Designing an antibody against a coral Cx9C protein

This site asks one binder to suit two kinds of chemistry. Helices of the target, the mitochondrial Cx9C motif-containing protein 4 from Scleractinia, present a hydrophobic surface, while a neighbouring loop and its flanks offer charged side chains and backbone groups. The first calls for a close fit, and the second for polar partners that can replace the water lost on binding. All structures and binding effects described here are computed, and none has been measured.

Target sequence: MSGSKRLPCQKEACAIQKCLQEYSYQEDRCQDVIEAMKKCCFRNSAINTDLCLGFKKEFEQWKVANSEK

Starting antibody Fv, with heavy (VH) and light (VL) chains: VH: EVQLLESGGGLVQPGGSLRLSCAASGFTFVFIKMSWVRQAPGKGLELVSDIISLFLSYATYYSDSVKDRFTISRDDSKNTLYLQMNSLRAEDTAVYYCTVRSKKGGLYWGQGTLVTVSS VL: DIQLTQSPSSLSASVGDRVTITCRASQSVYKNGYNYVHWYQQKPGKAPKLLIYRASNLESGVPSRFSGSGSGTDFTLTISSLQPEDFATYYCQHNLALHFTFGGGTKVEIK

Backbone model:
């Protein structure tokens, strides 16, 4: 049962950490995992959690752009 | 488009303190290493300090010339980078630039804020 | 730390001349398919502006007379036909490691 509880987007955050370590901290080489983290945080269930707090302004902009759905 | 706006520069006596701010927009701030670069009058470019993202626990770097006197920090909720400068010396006189790494690896620059340390 | 040596430190040239500036790194800046050297133009009183990223790629909006070449430790910025607005100081930069460094700069003066 260990590991049954996980913060929202924790898997995506760990993937970013691994990518940054592999590519000598070059964010430009980690764009796919960065986009995956952003997509994970762009959900009402995740956006107010600790890992996603830095995305709140961008999420509001994203919601406006996607209100046409 | 990336926008970086520095503020907080000014004239200060040796031994004094200043706090610089950089308001950032046009990119996802939380992922990106942020840096301060300075240029003394008539001189070249010098990296002052870096702070990396939350995803590497906000690890910091300081050049030897400012270590133990300057403190870099960031507030990801405000998209703002800070530099607390203490025990200022005449040789700290420079234009201070906020910089960010683009998705392609190069730096984008703010317009800079002048810090003058003189008696 | 990776140190960058630019040469020359200054030069004078005429409009229309081909200008070449070099940047040598103390260690390779090549990793995982990319050379992590970038070039900047700085005009007096202005912030530096990105010209070339990852050794050879032209930044959007930069005139095609600018080009970059090189790999590993040796890099070149070329201006194929110097224009009056190209009066500036040019810097190379690497950002492969956790922190980055700049070359000493090359001041280009137009006769």
């Amino acid at each position: 049962m260990s590991g049954s509880k996980r913060l929202p987007c924790q898997k995506e955050a760990c993937a970013i950490q691994k990518c940054l370590q592999e590519y000598s901290y070059q964010e430009d080489r980690c764009q796919d995992v960065i986009e995956a983290m952003k997509k994970c945080c762009f959900r009402n269930s995740a956006i107010n959690t600790d890992l996603c707090l830095g995305f709140k302004k961008e999420f509001e902009q994203w919601k406006v752009a996607n209100s046409e759905k | 488009e990336v926008q970086l706006l520095e503020s907080g520069g000014g004239l200060v006596q040796p031994g004094g303190s200043l706090r610089l701010s950089c308001a950032a927009s046009g990119f996802t701030f939380v992922f990106i290493k942020m840096s301060w670069v300075r240029q003394a009058p008539g001189k070249g470019l010098e990296l002052v300090s870096d702070i990396i993202s939350l995803f590497l626990s906000y690890a910091t770097y300081y050049s030897d010339s400012v270590k133990d006197r300057f403190t870099i920090s960031r507030d990801d909720s405000k998209n703002t980078l800070y530099l607390q400068m203490n025990s200022l010396r005449a040789e700290d006189t420079a234009v201070y630039y906020c910089t960010v790494r683009s998705k392609k690896g190069g730096l984008y620059w703010g317009q800079g804020t002048l810090v003058t340390v003189s008696s | 730390d990776i140190q960058l040596t630019q040469s020359p430190s200054s030069l004078s040239a005429s409009v229309g001349d081909r200008v070449t500036i070099t940047c040598r790194a103390s260690q390779s800046v090549y990793k995982n398919g990319y050379n992590y050297v970038h070039w900047y133009q700085q005009k007096p009183g202005k912030a530096p502006k990105l010209l070339i990223y990852r050794a050879s790629n032209l930044e959007s909006g930069v005139p095609s007379r600018f080009s970059g070449s090189g790999s590993g430790t040796d890099f070149t910025l070329t201006i194929s036909s110097l224009q009056p607005e190209d009066f500036a100081t040019y810097y190379c930069q690497h950002n492969l490691a956790l922190h980055f460094t700049f070359g000493g700069g090359t001041k280009v003066e137009i006769k």

Residues are numbered sequentially along each chain, not by an antibody convention. Each step is made on the best design so far and compared with it.

What happens with heavy Phe31→Thr, where the CDR-H1 ring lies against target Ile16, Ile34, Met37 and Phe55? The replacement is predicted to be beneficial and is kept. Threonine reaches only target Ile34 and Phe55, so the lost contacts do not explain the gain. The ring may have been too bulky for this spot.

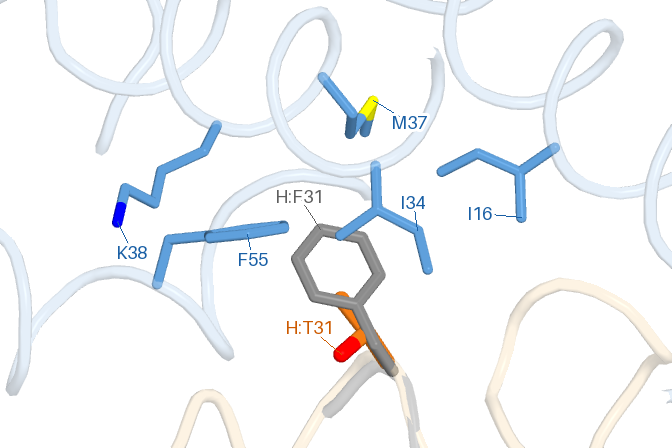
Heavy Phe31→Thr near target Ile16, Ile34, Met37 and Phe55, with the old side chain gray, the new one orange and the target's residues blue. Each close-up shows one of several predicted models, with close polar atoms joined by dashes; the text counts only contacts that most of the models share.

How does light Leu98→Phe fare, given that this CDR-L3 leucine rests on target Tyr25? It is predicted to be neutral, and leucine stays. Phenylalanine meets the same tyrosine, which suggests that either hydrophobic side chain covers it adequately.

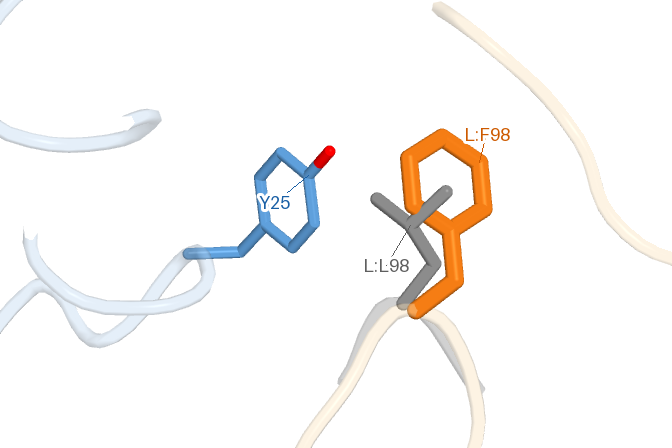
Light Leu98→Phe beside target Tyr25.

In CDR-L1, light Asn32 touches target Tyr23 and makes a backbone hydrogen bond to target Arg29. What does light Asn32→His do? The result is expected to be a stronger binder and becomes the best design so far. Histidine keeps both interactions and adds a hydrogen bond to the backbone of target Glu22, while heavy Leu56 gains contact with target Gln21. The polar ring probably helps by reaching a backbone group that asparagine missed.

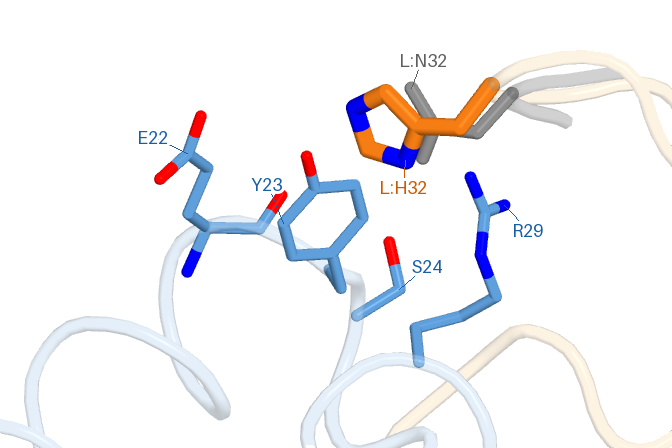
Light Asn32→His with target Glu22, Tyr23, Ser24 and Arg29.

What follows from combining heavy Arg101→Phe, light His32→Arg and light Leu96→Trp? Heavy Arg101, in CDR-H3, forms a salt bridge with target Glu27 and a hydrogen bond to the backbone of target Tyr25. Light His32 has the contacts just described, and light Leu96 makes a backbone hydrogen bond to target Gln26. The combination is a far poorer predicted binder and is dropped. Both new light residues preserve the old interactions, but heavy Phe101 finds no steady partner, and heavy Leu56 loses target Gln21. Removing the salt bridge may contribute, as may the added bulk, but no single replacement can be blamed.

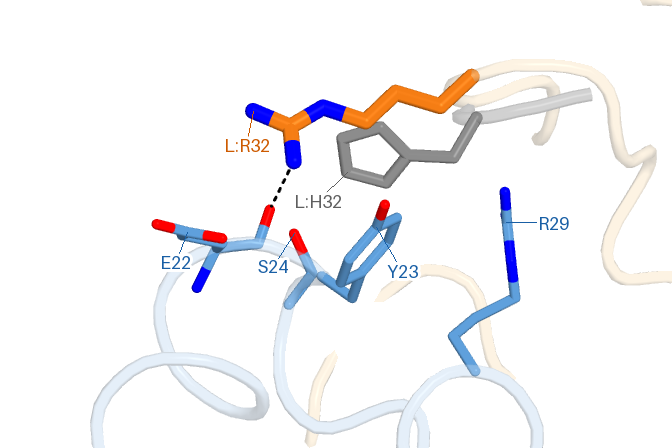
Light His32→Arg with target Glu22, Tyr23, Ser24 and Arg29.

Heavy Ile32, in CDR-H1, lies against target Glu27. What is the effect of heavy Ile32→Lys? It is predicted to be beneficial and is carried forward. Lysine lies against the same glutamate, without a salt bridge in this model. A positive charge probably suits that acidic neighbour better than a purely hydrocarbon side chain does.

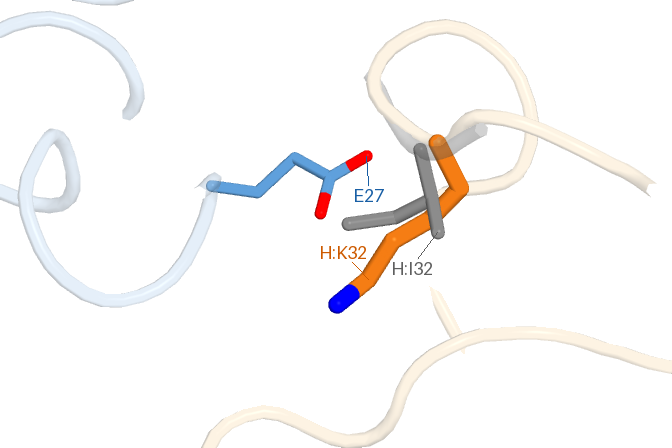
Heavy Ile32→Lys beside target Glu27.

How do heavy Lys32→Arg, heavy Arg101→Leu and light Lys31→Leu perform together? The two heavy residues flank target Glu27, with heavy Arg101 also bonded to the target Tyr25 backbone, and light Lys31 hydrogen-bonds to target Ser24. This design is expected to be a weaker binder and is set aside. Heavy Arg32 takes over the salt bridge to target Glu27, which heavy Leu101 merely touches. Light Leu31 gives up target Ser24 for contact with target Tyr23 and a backbone hydrogen bond to target Arg29. Losing two positive side chains near an acidic stretch may outweigh the new contacts, although the three effects cannot be separated.

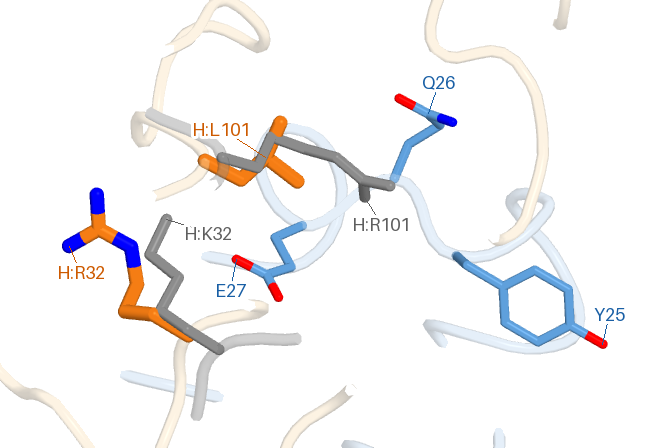
Heavy Arg101→Leu and heavy Lys32→Arg near target Tyr25, Gln26 and Glu27.

What comes of heavy Val30→Ile, at a CDR-H1 position that sits against target Gly54 and Phe55? The replacement is predicted to be strongly deleterious, so valine remains. Isoleucine touches the same residues, but heavy Thr31 loses target Phe55. Glycine lets a partner come very close to the helix, and even one extra carbon may push the loop away.

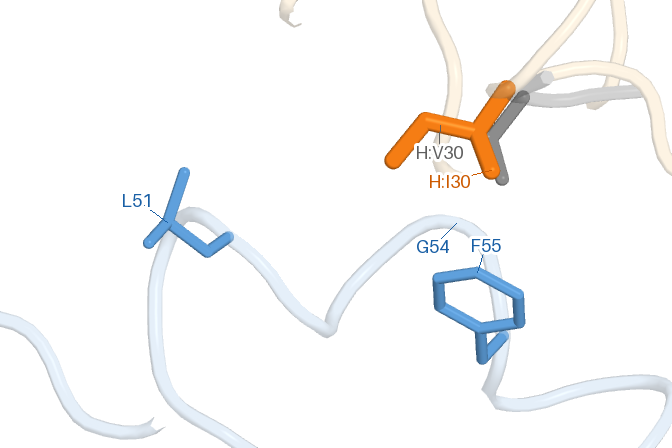
Heavy Val30→Ile near target Leu51, Gly54 and Phe55.

Heavy Ser53, in CDR-H2, only grazes target Leu20. What does heavy Ser53→Met bring? It gives a much poorer predicted binder and is discarded. Methionine makes no firmer contact, and heavy Leu56 loses target Leu20, Gln21 and Tyr25. New contacts appear, including heavy Ile52 with target Leu20 and heavy Leu54 with target Gln17, but evidently do not compensate. The longer side chain seems to rearrange the loop at its neighbour's expense.

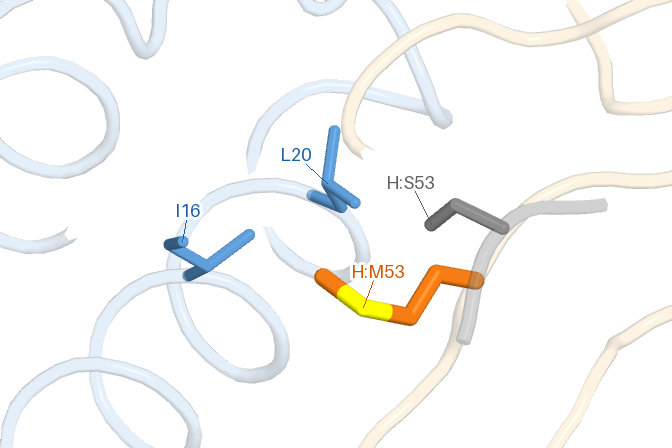
Heavy Ser53→Met near target Ile16 and Leu20.

What about light Leu96→Ile, where the CDR-L3 leucine makes a backbone hydrogen bond to target Gln26? The predicted effect is neutral, and leucine is retained. Isoleucine only brushes target Ser24 and Gln26, so that hydrogen bond appears to contribute little by itself.

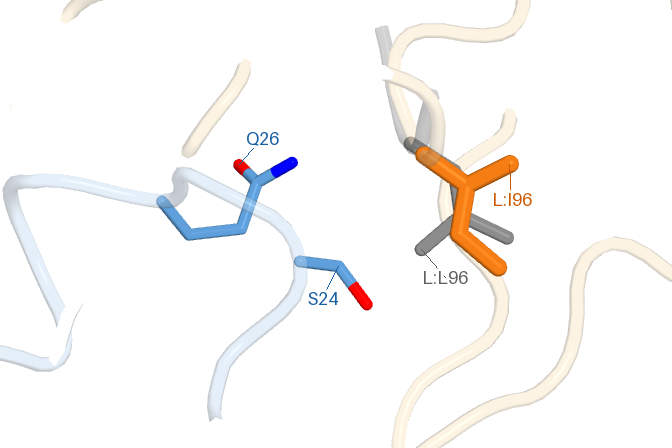
Light Leu96→Ile near target Ser24 and Gln26.

Heavy Phe55, in CDR-H2, nestles among target Ala13, Ile16, Met37 and the target's own Phe55. How does heavy Phe55→Tyr compare? It too is predicted to be neutral and is not adopted. Tyrosine loses target Phe55 but keeps the others, suggesting that the ring does the work and the hydroxyl is tolerated.

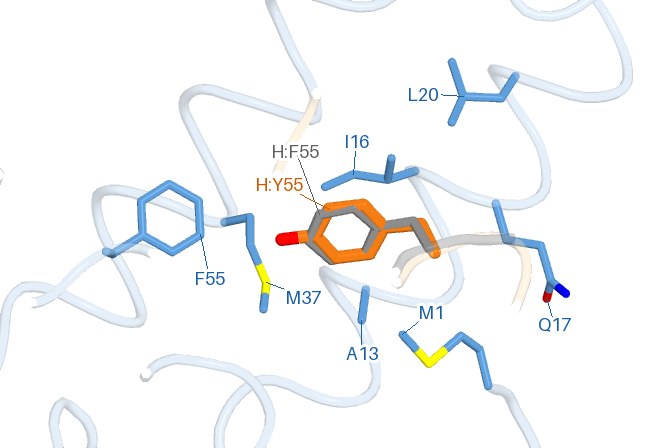
Heavy Phe55→Tyr with target Ala13, Ile16, Met37 and Phe55.

What results from heavy Ile52→Gln, light Tyr34→Arg and light Ala97→Gly together? Light Tyr34, in CDR-L1, leans on target Arg29, and the other two have no steady target contact. The trio is a better predicted binder, and all three are carried forward. Light Arg34 forms a salt bridge with target Asp28, though it still lies against the like-charged target Arg29. Light Gly97 makes a backbone-to-backbone hydrogen bond with target Ser24, and heavy Gln52 has no steady partner. Elsewhere, heavy Lys32 gains a salt bridge to target Glu27, while heavy Leu56, light Lys31 and light Tyr36 lose their links to target Gln21, Ser24 and Arg29, respectively. Better charge pairing and a closer backbone approach are plausible causes, but the credit belongs to the set.

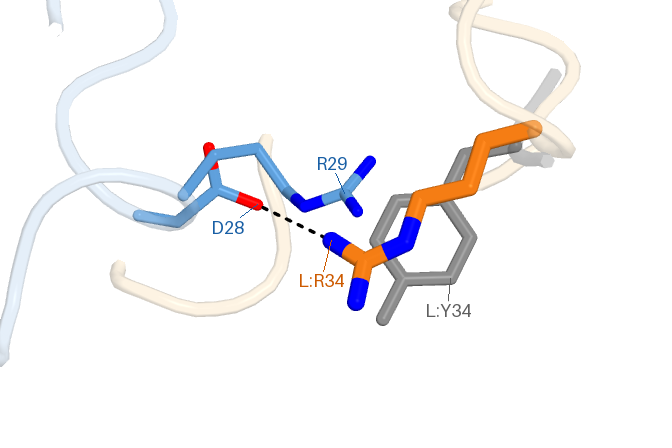
Light Tyr34→Arg beside target Asp28 and Arg29.

How does heavy Phe55→Leu behave, with the original ring still against target Ala13, Ile16, Met37 and Phe55? The design is expected to be a far weaker binder, and phenylalanine stays. Leucine retains only target Ile16 and adds a backbone hydrogen bond to target Gln17. Since tyrosine was tolerated, the likely need is for a broad ring that spans this hydrophobic surface.

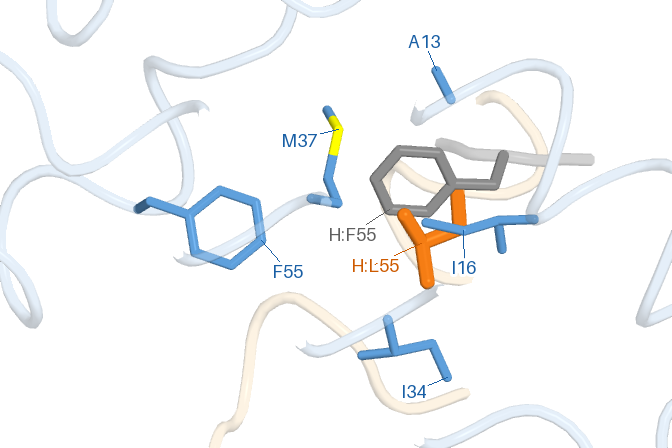
Heavy Phe55→Leu with target Ala13, Ile16, Met37 and Phe55.

Heavy Thr28, in CDR-H1, touches target Phe55 and hydrogen-bonds to target Glu58. What does heavy Thr28→His change? It is predicted to be highly deleterious and is rejected. Histidine keeps the hydrogen bond and reaches target Lys38, but leaves target Phe55. Threonine's compact shape probably lets it serve the hydrophobic and polar neighbours at once.

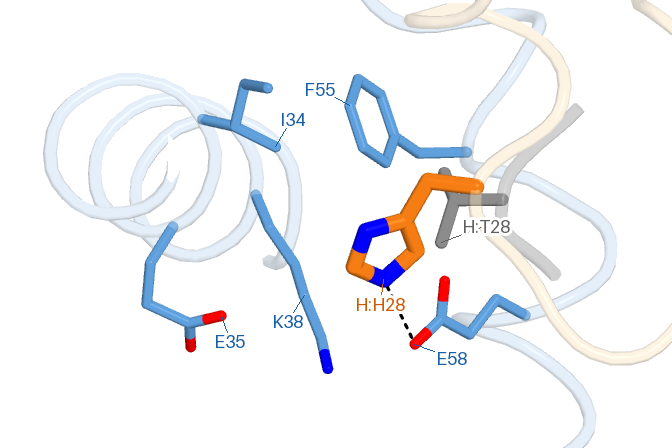
Heavy Thr28→His near target Lys38, Phe55 and Glu58.

Where does light Tyr36→Phe lead, now that this CDR-L1 tyrosine contacts only target Gln26? The prediction is neutral, so tyrosine is kept. Phenylalanine maintains the contact, amid small shifts elsewhere. The hydroxyl had already lost its bond to target Arg29, which may be why removing it costs so little.

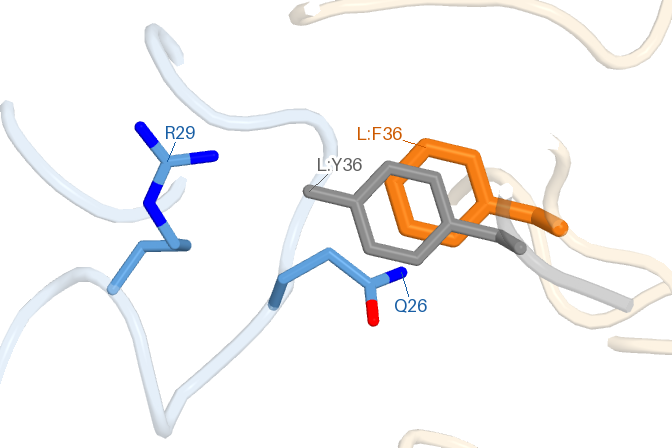
Light Tyr36→Phe near target Gln26 and Arg29.

What happens with heavy Lys33→Ala, where the CDR-H1 lysine makes a backbone hydrogen bond to target Glu27? The variant is expected to bind about as well and is not taken up. Alanine hardly reaches the glutamate, and light His32 loses its bond to target Glu22, but heavy Lys103, light Arg34 and light Tyr36 make new contacts with target Asp28. These changes may offset one another.

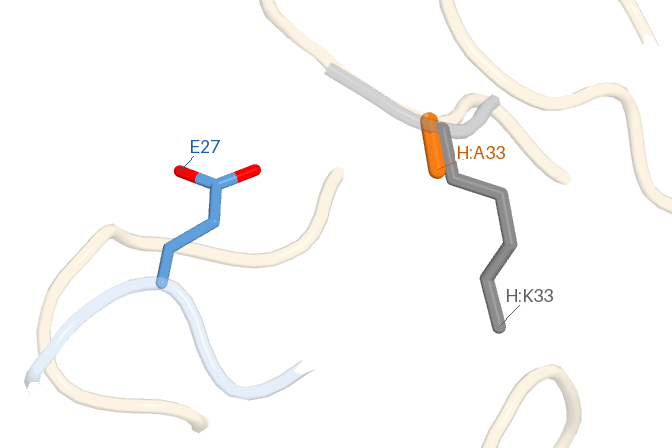
Heavy Lys33→Ala beside target Glu27.

Heavy Arg101 at this point retains only its hydrogen bond to the target Tyr25 backbone. What does heavy Arg101→Tyr do? It is predicted to be neutral, and arginine remains. Tyrosine has no steady contact, light Asn95 gains a hydrogen bond to target Gln26, and light His32 loses target Glu22. Heavy Lys32 now supplies the salt bridge to target Glu27, which may make the arginine dispensable. The earlier designs that removed it also had other replacements, so they do not prove it was ever essential.

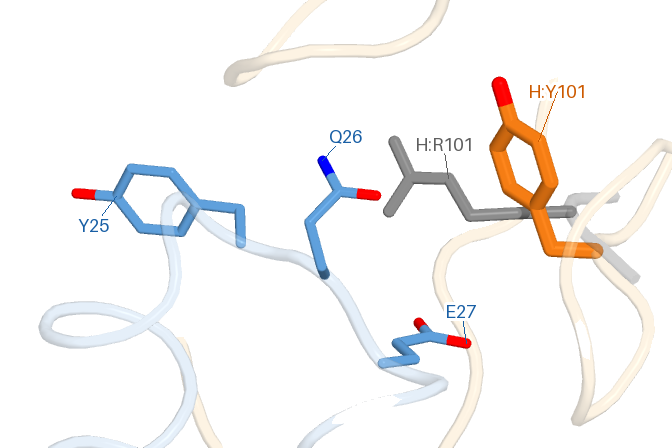
Heavy Arg101→Tyr near target Tyr25, Gln26 and Glu27.

The best design overall carries heavy Phe31→Thr, Ile32→Lys and Ile52→Gln with light Asn32→His, Tyr34→Arg and Ala97→Gly. It is a far better predicted binder than the starting antibody, and its interface is modelled with confidence.

Final sequence: VH: EVQLLESGGGLVQPGGSLRLSCAASGFTFVTKKMSWVRQAPGKGLELVSDIQSLFLSYATYYSDSVKDRFTISRDDSKNTLYLQMNSLRAEDTAVYYCTVRSKKGGLYWGQGTLVTVSS VL: DIQLTQSPSSLSASVGDRVTITCRASQSVYKHGRNYVHWYQQKPGKAPKLLIYRASNLESGVPSRFSGSGSGTDFTLTISSLQPEDFATYYCQHNLGLHFTFGGGTKVEIK

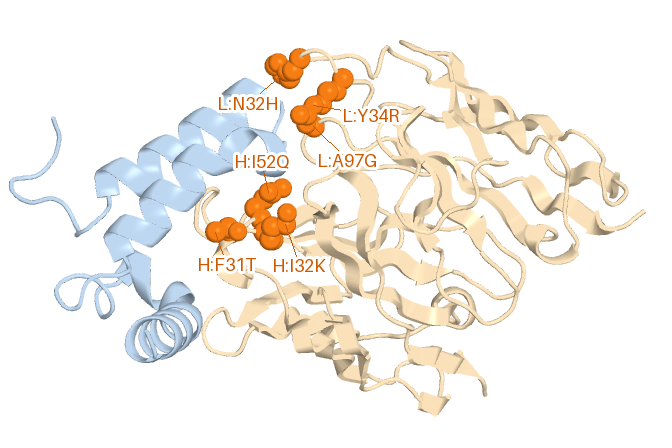
The final complex, with the target pale blue, the binder pale orange and side chains that differ from the start as orange spheres.

On the target's hydrophobic helices, the predictions favor a carefully sized fit. That means an aromatic ring at heavy 55 over target Ala13, Ile16 and Met37, and compact side chains around target Phe55: threonine at heavy 28, valine at heavy 30 and threonine at heavy 31. A small residue at heavy 53 appears to keep heavy Leu56 against target Leu20 and Tyr25, and either leucine or phenylalanine serves at light 98.

On the polar side, they favor lysine at heavy 32 facing target Glu27 and histidine at light 32 reaching the target Glu22 backbone. Arginine at light 34 near target Asp28 and glycine at light 97 near target Ser24 are supported only as part of a set with heavy Gln52. The predictions argue against added bulk at heavy 28, 30 or 53, against replacing the heavy 55 ring with leucine and, less certainly, against stripping positive charge from around the target's acidic residues.